# Designing a nanobody against Stage III sporulation protein AH

The target is Stage III sporulation protein AH from Bacillales: MIFIEKDPQGKVYEQLIDLAFDICDEFHLVVRKDLGSTRKLQPVLKELEGSLKVMKKTNEWTGTILVGGQKAKVYYYHTDDYAREVVKKTANSLHSWLQPDLPEDLSFLKKGKPWLVNIAHEEESYIVTESEYLIGKIKEIEGLEISMES

The starting binder is a nanobody, numbered sequentially along its chain: QVQLVESGGGSVQAGGSLRLSCAASGYTFSPKGVGWFRQAPGKEREGVAALNTGDGITYYADSVKGRFTVSLDNAKNTVYLQMNSLKPEDTALYYCAARERLSTYYGGLHLLGYWGQGTQVTVSA

Folding the sequences together gives this model.
């Protein structure tokens, strides 16, 4: 497991997003009504509408389970080229994916398995891979601060 | 490295009580967030209780509110779940979770971190 120690920003963010889009077939965004108004979230949700696979109302998404009986709307998207450009232009950092300005917890999946887990509301992210090739590609991202679990 | 071991599960009749323990072993254990989740066969996982150790705020699933209490004893490196007035619907495999870097926030329990193998609770009518 590869822990991201500092919020990827600017070109580091863009390179990480590009790698995630190259590797993964799916990403999600989370909307919690209990965090207040969702009005600011609507523009990006509309821009991504054509890439949407499914929306699920659930108490759990990658890295998080809610306590208290509330559910969130978890939107799952194709990692298509249009969505890639929207995700890259919409934010300047990985941990910026937080309400009220943006949907929560941008995260990436490969064949239904978490690959880049972004728990933005806890300021924590990690990549799940044992591929030495992918670890090498991750290490090539200049400015990405990581630690490895042995 | 921290290891978590749940205990205190078992069989009890409805209306009974159980106290689950989750012992941490290894290096200094000072979590920012602790909690419990459960899963019954064929059902979604459910966050049961969470405690933010920084501000002391607790969160409970509506189904257990007023009956269950989560706590942490730092001196013993032990997370507890006191379960009172148990119902058959509480039957599940119970897991503890602990988080050393950041607290539980907005009533969420962080699933990345340390958790154990689980302890079975069976409540008969």

All structures, and all verdicts on whether a swap strengthens, weakens or preserves binding, are computed rather than measured.

## CDR3 and the target surface around Ile65 and Glu122

The binder's Gly108, in the CDR3 loop, only brushes target Ile65, Leu66 and Val67. What do you predict G108R does to target engagement?

Result: Probably weaker engagement. The variant has no reliable docked position. Arginine may be repelled by nearby target Arg32.

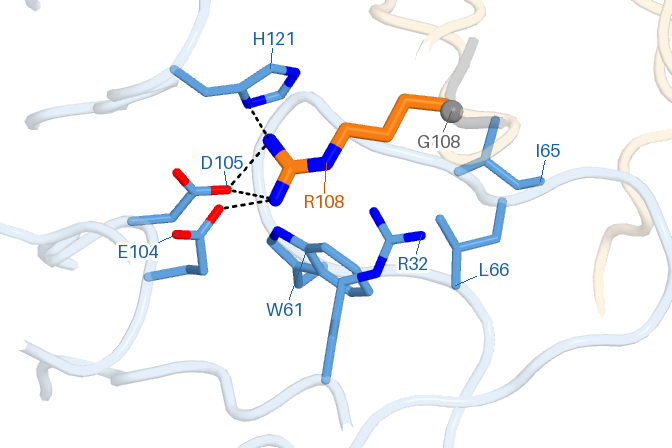
G108R near target Arg32, Asp105 and His121, with the old side chain gray, the new one orange and target residues blue. Only one of the repeated predictions is pictured each time, with dashes for its possible hydrogen bonds; the text counts only contacts that most of the models share.

Ser103, also in CDR3, grazes target Glu122. Does S103T leave affinity intact?

Result: No, predicted affinity drops. Threonine's extra methyl group might crowd the loop, but there is no trustworthy complex to show it.

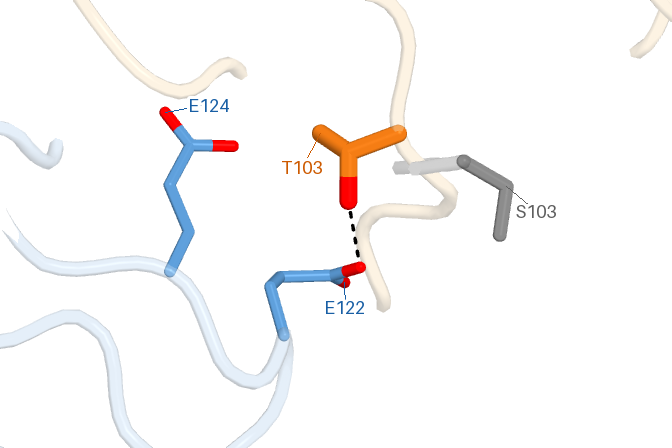
S103T beside target Glu122 and Glu124.

CDR3's His110 rests against target Ile119 and Glu122. True or false: H110V makes the nanobody a weaker binder?

Result: False; its modelled binding barely shifts. Valine touches the same residues, suggesting that this packing does not require a histidine ring. With no clear gain, the swap is set aside.

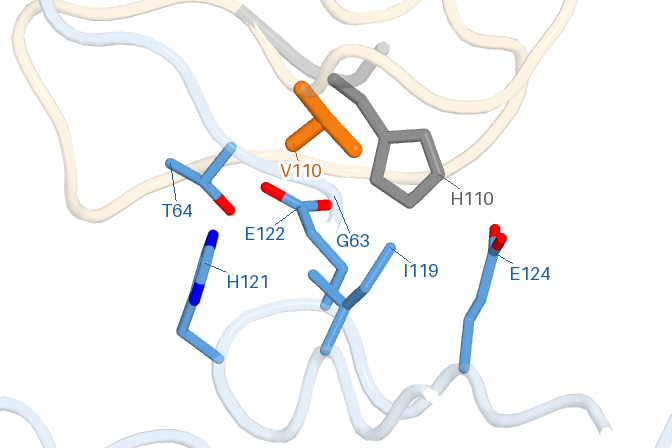
H110V among target Thr64, Ile119, His121 and Glu122.

Arg99, at the start of CDR3, forms a salt bridge with target Glu124. Can you explain what R99K does to binding?

Result: It impairs predicted binding, and the variant cannot be placed with confidence. Lysine keeps the positive charge, so arginine's reach or its broader hydrogen-bonding group may matter.

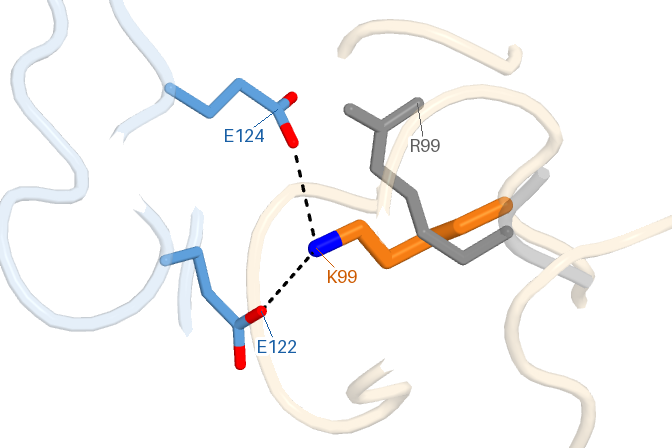
R99K with target Glu122 and Glu124.

CDR3's Leu111 nestles against target Glu60, Gly63, Thr64 and Ile65, and its backbone hydrogen-bonds to that of Gly63. Does L111M sacrifice binding strength?

Result: Yes, computed strength falls. No dependable binding arrangement emerges. Methionine is also hydrophobic, but its flexible, unbranched chain may fit this surface less firmly.

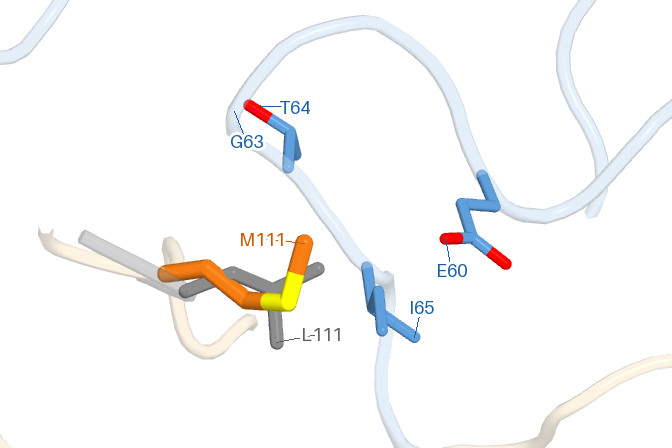
L111M against target Glu60, Gly63, Thr64 and Ile65.

CDR3's Leu109 lies against target Ile65, and a hydrogen bond joins their backbones. What consequence do you predict for engagement from L109R?

Result: Probably much weaker engagement. The new contacts are uncertain, but putting a charge against a hydrophobic side chain is likely costly. The starting design remains the current lead.

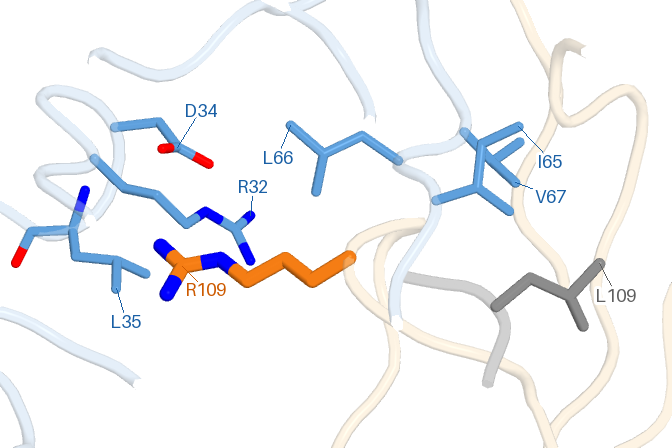
The L109R variant laid onto the earlier design's pose, near target Arg32, Leu35, Ile65 and Val67.

Return to binder Gly108 and its faint contact with target Ile65, Leu66 and Val67. Does G108E leave affinity where it was?

Result: No, predicted affinity actually increases, and this variant becomes the current lead. Glu108 forms a salt bridge with target Arg32, hydrogen-bonds to target His121 and touches target Thr64. Elsewhere, binder Leu109 gains contact with target Val67, while binder Tyr105 loses its backbone hydrogen bond to target Glu122.

Pairing with Arg32 probably outweighs the like charge of nearby Glu122. That would also explain why arginine fares poorly at this position.

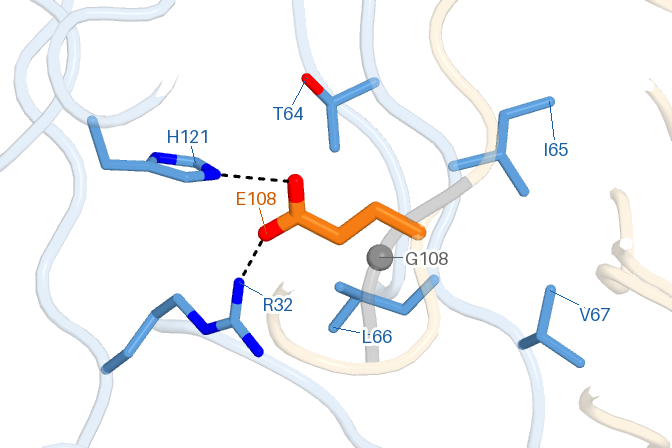
G108E among target Arg32, Thr64 and His121.

## The far end of CDR3, near target Met1 and Ile65

The binder's Gly113 has no lasting contact with the target. True or false: G113L weakens the current lead?

Result: True, it is predicted to bind more weakly. Leu113 reaches target Met1, but its neighbours rearrange. Binder Leu111 trades packing against target Gly63 and Ile65 for target Phe3 and Tyr126. Target Thr64 loses its contact with binder Glu108 and gains a hydrogen bond with binder His110. Glycine may allow a loop shape that leucine disturbs.

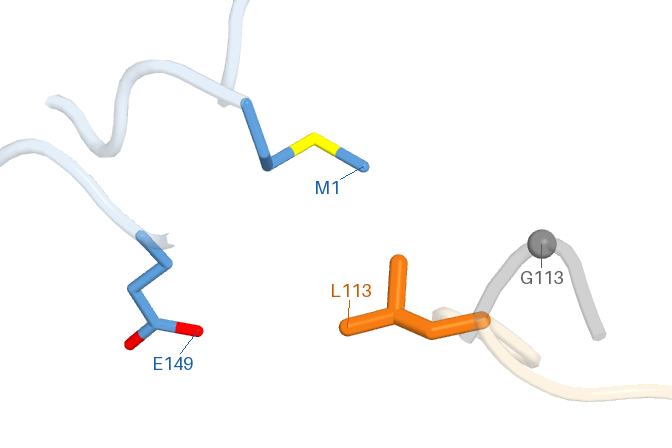
G113L near target Met1 and Glu149, with the old binder laid onto the new pose.

Binder Glu108 contacts target Arg32, Thr64 and His121, and lies close to target Glu122. What does E108P do to binding?

Result: It severely impairs modelled binding, leaving no convincing complex. Proline cannot supply the salt bridge or the side-chain hydrogen bond, and its ring may also distort the backbone.

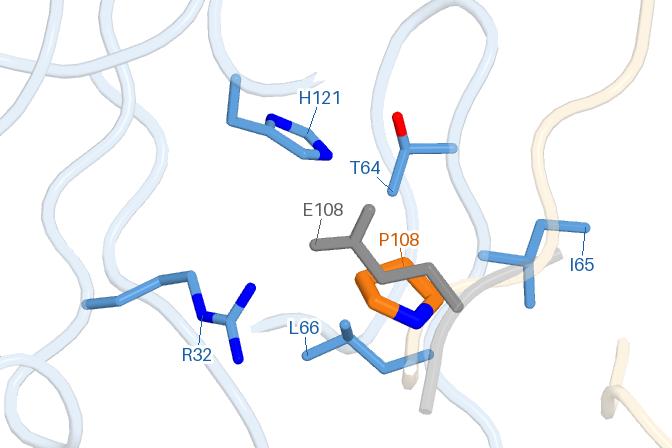
E108P with target Arg32, Thr64 and His121.

In the current lead, Leu109 pairs its backbone with target Ile65 and leans on target Val67. With binder Glu108 now present, does L109R sacrifice binding strength?

Result: Yes, a large loss is predicted, again without a reliable placement. Seeing this in both backgrounds suggests that the hydrophobic patch tolerates arginine poorly.

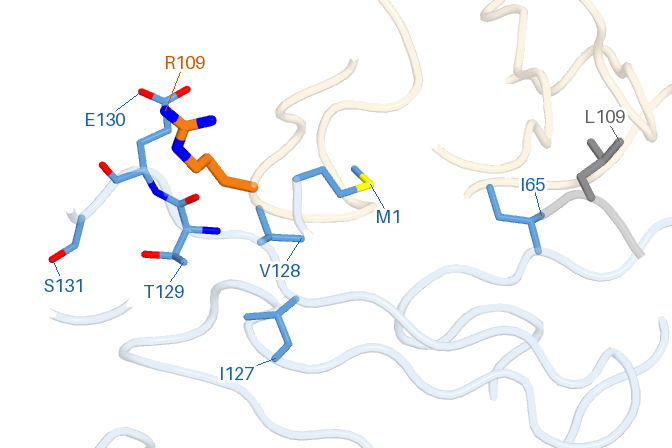
The L109R variant laid onto the earlier design's pose, with target Met1, Ile65, Ile127 and Glu130.

Tyr114, at the end of CDR3, makes no persistent target contact. How do you expect Y114P to affect engagement?

Result: Probably much stronger engagement, so Y114P joins G108E in the current lead. Proline makes no persistent contact either. However, binder Arg101 gains a hydrogen bond to target Ser147, and binder Leu102 settles against target Ile119.

In exchange, binder Phe37 and Leu109 lose their packing against target Ile65 and Val67 respectively, and binder Glu108 nears the like charge of target Asp105. These contacts alone do not explain so large a gain. Proline may stiffen the base of the loop in a shape that suits the target.

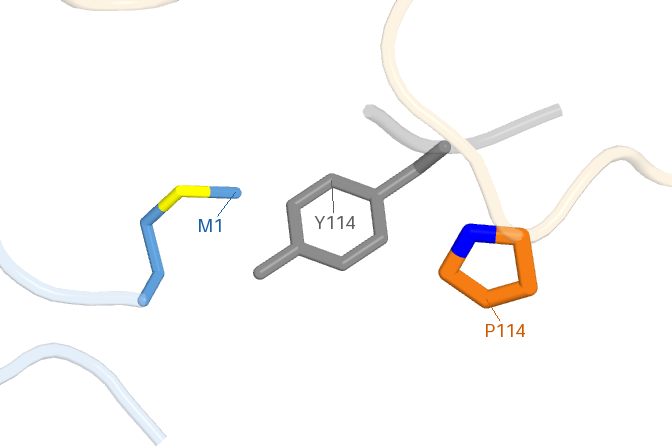
Y114P with target Met1.

## CDR3 side chains facing target Glu122, Glu60 and Leu35

Binder Ser103 now has a backbone hydrogen bond with target Glu122. Is affinity intact after S103K?

Result: No, computed affinity drops. Lysine keeps that bond, and binder His110 gains a hydrogen bond to the same glutamate, so the contacts do not account for the loss. Since threonine also fares worse, small serine may simply suit the loop here.

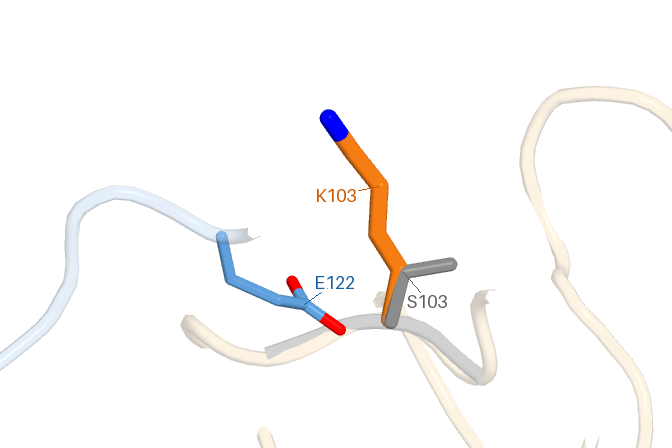
S103K beside target Glu122.

Binder Leu111 now touches target Ile65 and keeps its backbone bond to target Gly63. True or false: L111Y makes a weaker binder?

Result: False, it is predicted to be a stronger binder, and the swap enters the current lead. Tyr111 retains the backbone bond, spreads across target Glu60, Gly63, Thr64 and Ile65, and hydrogen-bonds to Glu60. In the binder's framework, Gln1 meets target Ser150, Phe37 regains target Ile65, and Glu44 forms a salt bridge with target Lys71.

A rigid ring with a polar tip seems to match this partly hydrophobic, partly acidic surface better than leucine or methionine does.

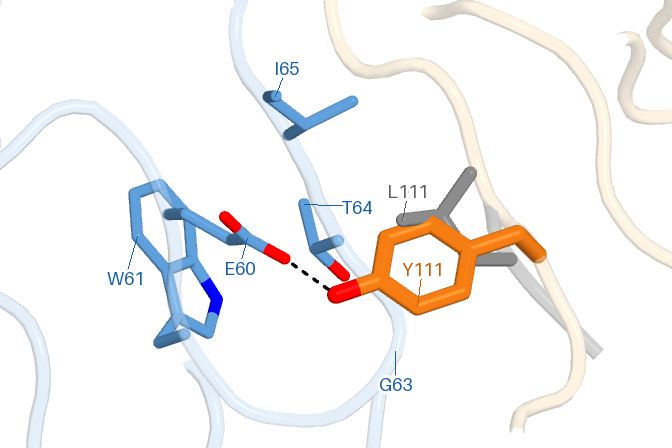
L111Y against target Glu60, Gly63, Thr64 and Ile65.

Binder Leu102 lies across target Ile119, Glu122 and Glu124. Can you explain the effect of L102D on binding?

Result: It greatly impairs predicted binding. Asp102 hardly reaches target Glu122. Binder Arg101 loses its bonds to target Glu124 and Ser147, and a backbone hydrogen bond with Glu122 passes from binder Ser103 to binder Thr104. The likely cause is lost hydrophobic packing combined with repulsion from the target's glutamates.

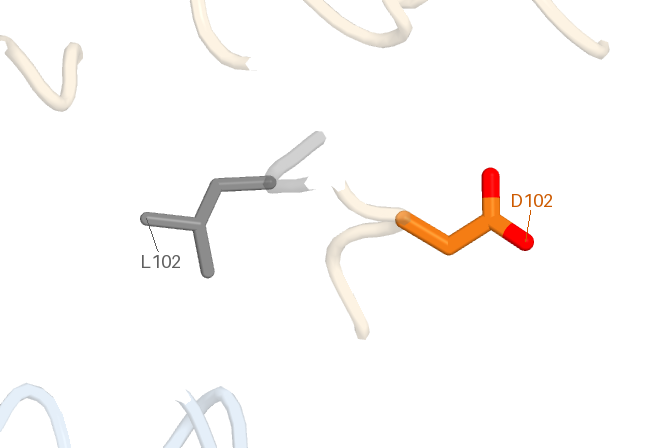
L102D, with the old binder laid onto the new pose.

Binder Tyr111 covers target Glu60, Gly63, Thr64 and Ile65, hydrogen-bonding to Glu60 and Gly63. Does Y111K sacrifice binding strength?

Result: Yes, modelled strength falls sharply. Lys111 does not pair with Glu60, and instead makes a backbone hydrogen bond with target Tyr126. Other contacts shift too: binder Arg99 forms salt bridges with target Glu122 and Glu124, while binder Arg101 leaves target Phe3. A complementary charge apparently cannot replace the packing that seats position 111.

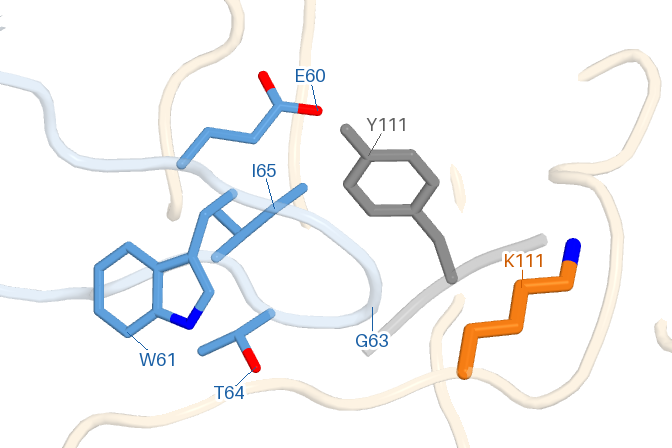
Y111K with target Glu60, Trp61, Gly63, Thr64 and Ile65.

Binder Tyr106 presses against target Leu35 and His121 and has a backbone hydrogen bond with target Arg32. What do you predict for engagement after Y106T?

Result: Probably far weaker engagement. Thr106 holds no stable target contact, and neighbouring binder Tyr105 no longer rests on target Glu122. Threonine is probably too short to span the surface that the ring covers.

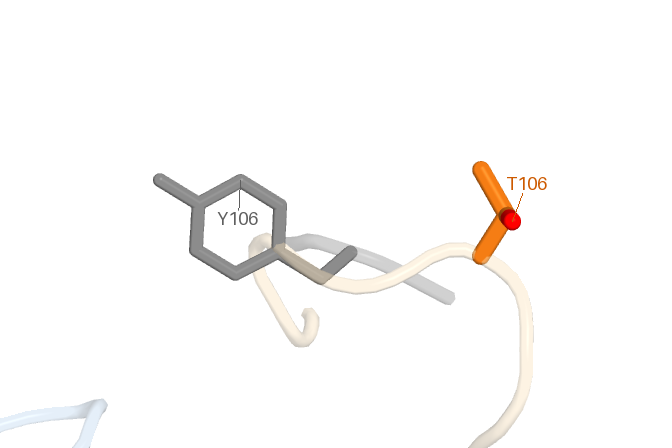
Y106T, with the old binder laid onto the new pose.

## The whole interface

The best design carries G108E+L111Y+Y114P and is predicted to bind far better than the start, with a confidently modelled interface.

Its sequence is: QVQLVESGGGSVQAGGSLRLSCAASGYTFSPKGVGWFRQAPGKEREGVAALNTGDGITYYADSVKGRFTVSLDNAKNTVYLQMNSLKPEDTALYYCAARERLSTYYGELHYLGPWGQGTQVTVSA

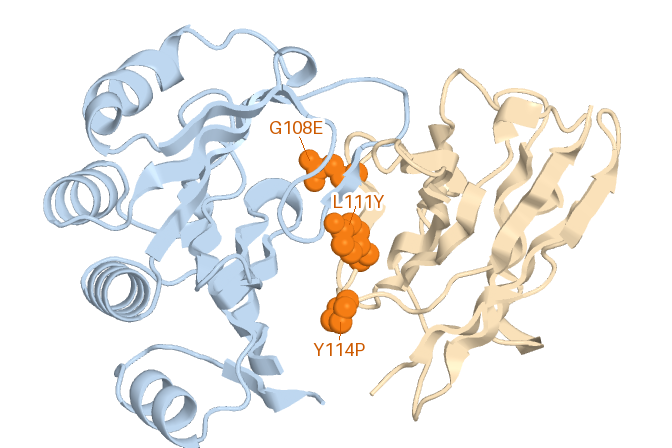
The final complex, with the target pale blue, the binder pale orange and the side chains of G108E+L111Y+Y114P as orange spheres.

The predictions favor an interface carried by CDR3, with the backbones of binder Gly107, Leu109 and Tyr111 bonded to those of target Val67, Ile65 and Gly63. Along this stretch of the binder, they favor glutamate at 108 for target Arg32 and His121, hydrophobic leucine at 109, and tyrosine at 111 to pack against and bond to target Glu60.

Earlier in the loop, they favor hydrophobic leucine at 102 against target Ile119, an aromatic ring at 106 against target Leu35 and His121, and arginine over lysine at 99. Binder Arg101 pairs with target Glu5, Glu124 and Glu149, though no variant tests it. Serine at 103, glycine at 113 and proline at 114 are preferred, perhaps for loop shape, while 110 accepts valine as well as histidine.

The predictions argue against positive charges at binder positions 103, 108, 109 and 111, even where a target acid lies nearby. They also disfavor aspartate at 102, threonine at 103 or 106, proline at 108, methionine at 111 and leucine's bulk at 113.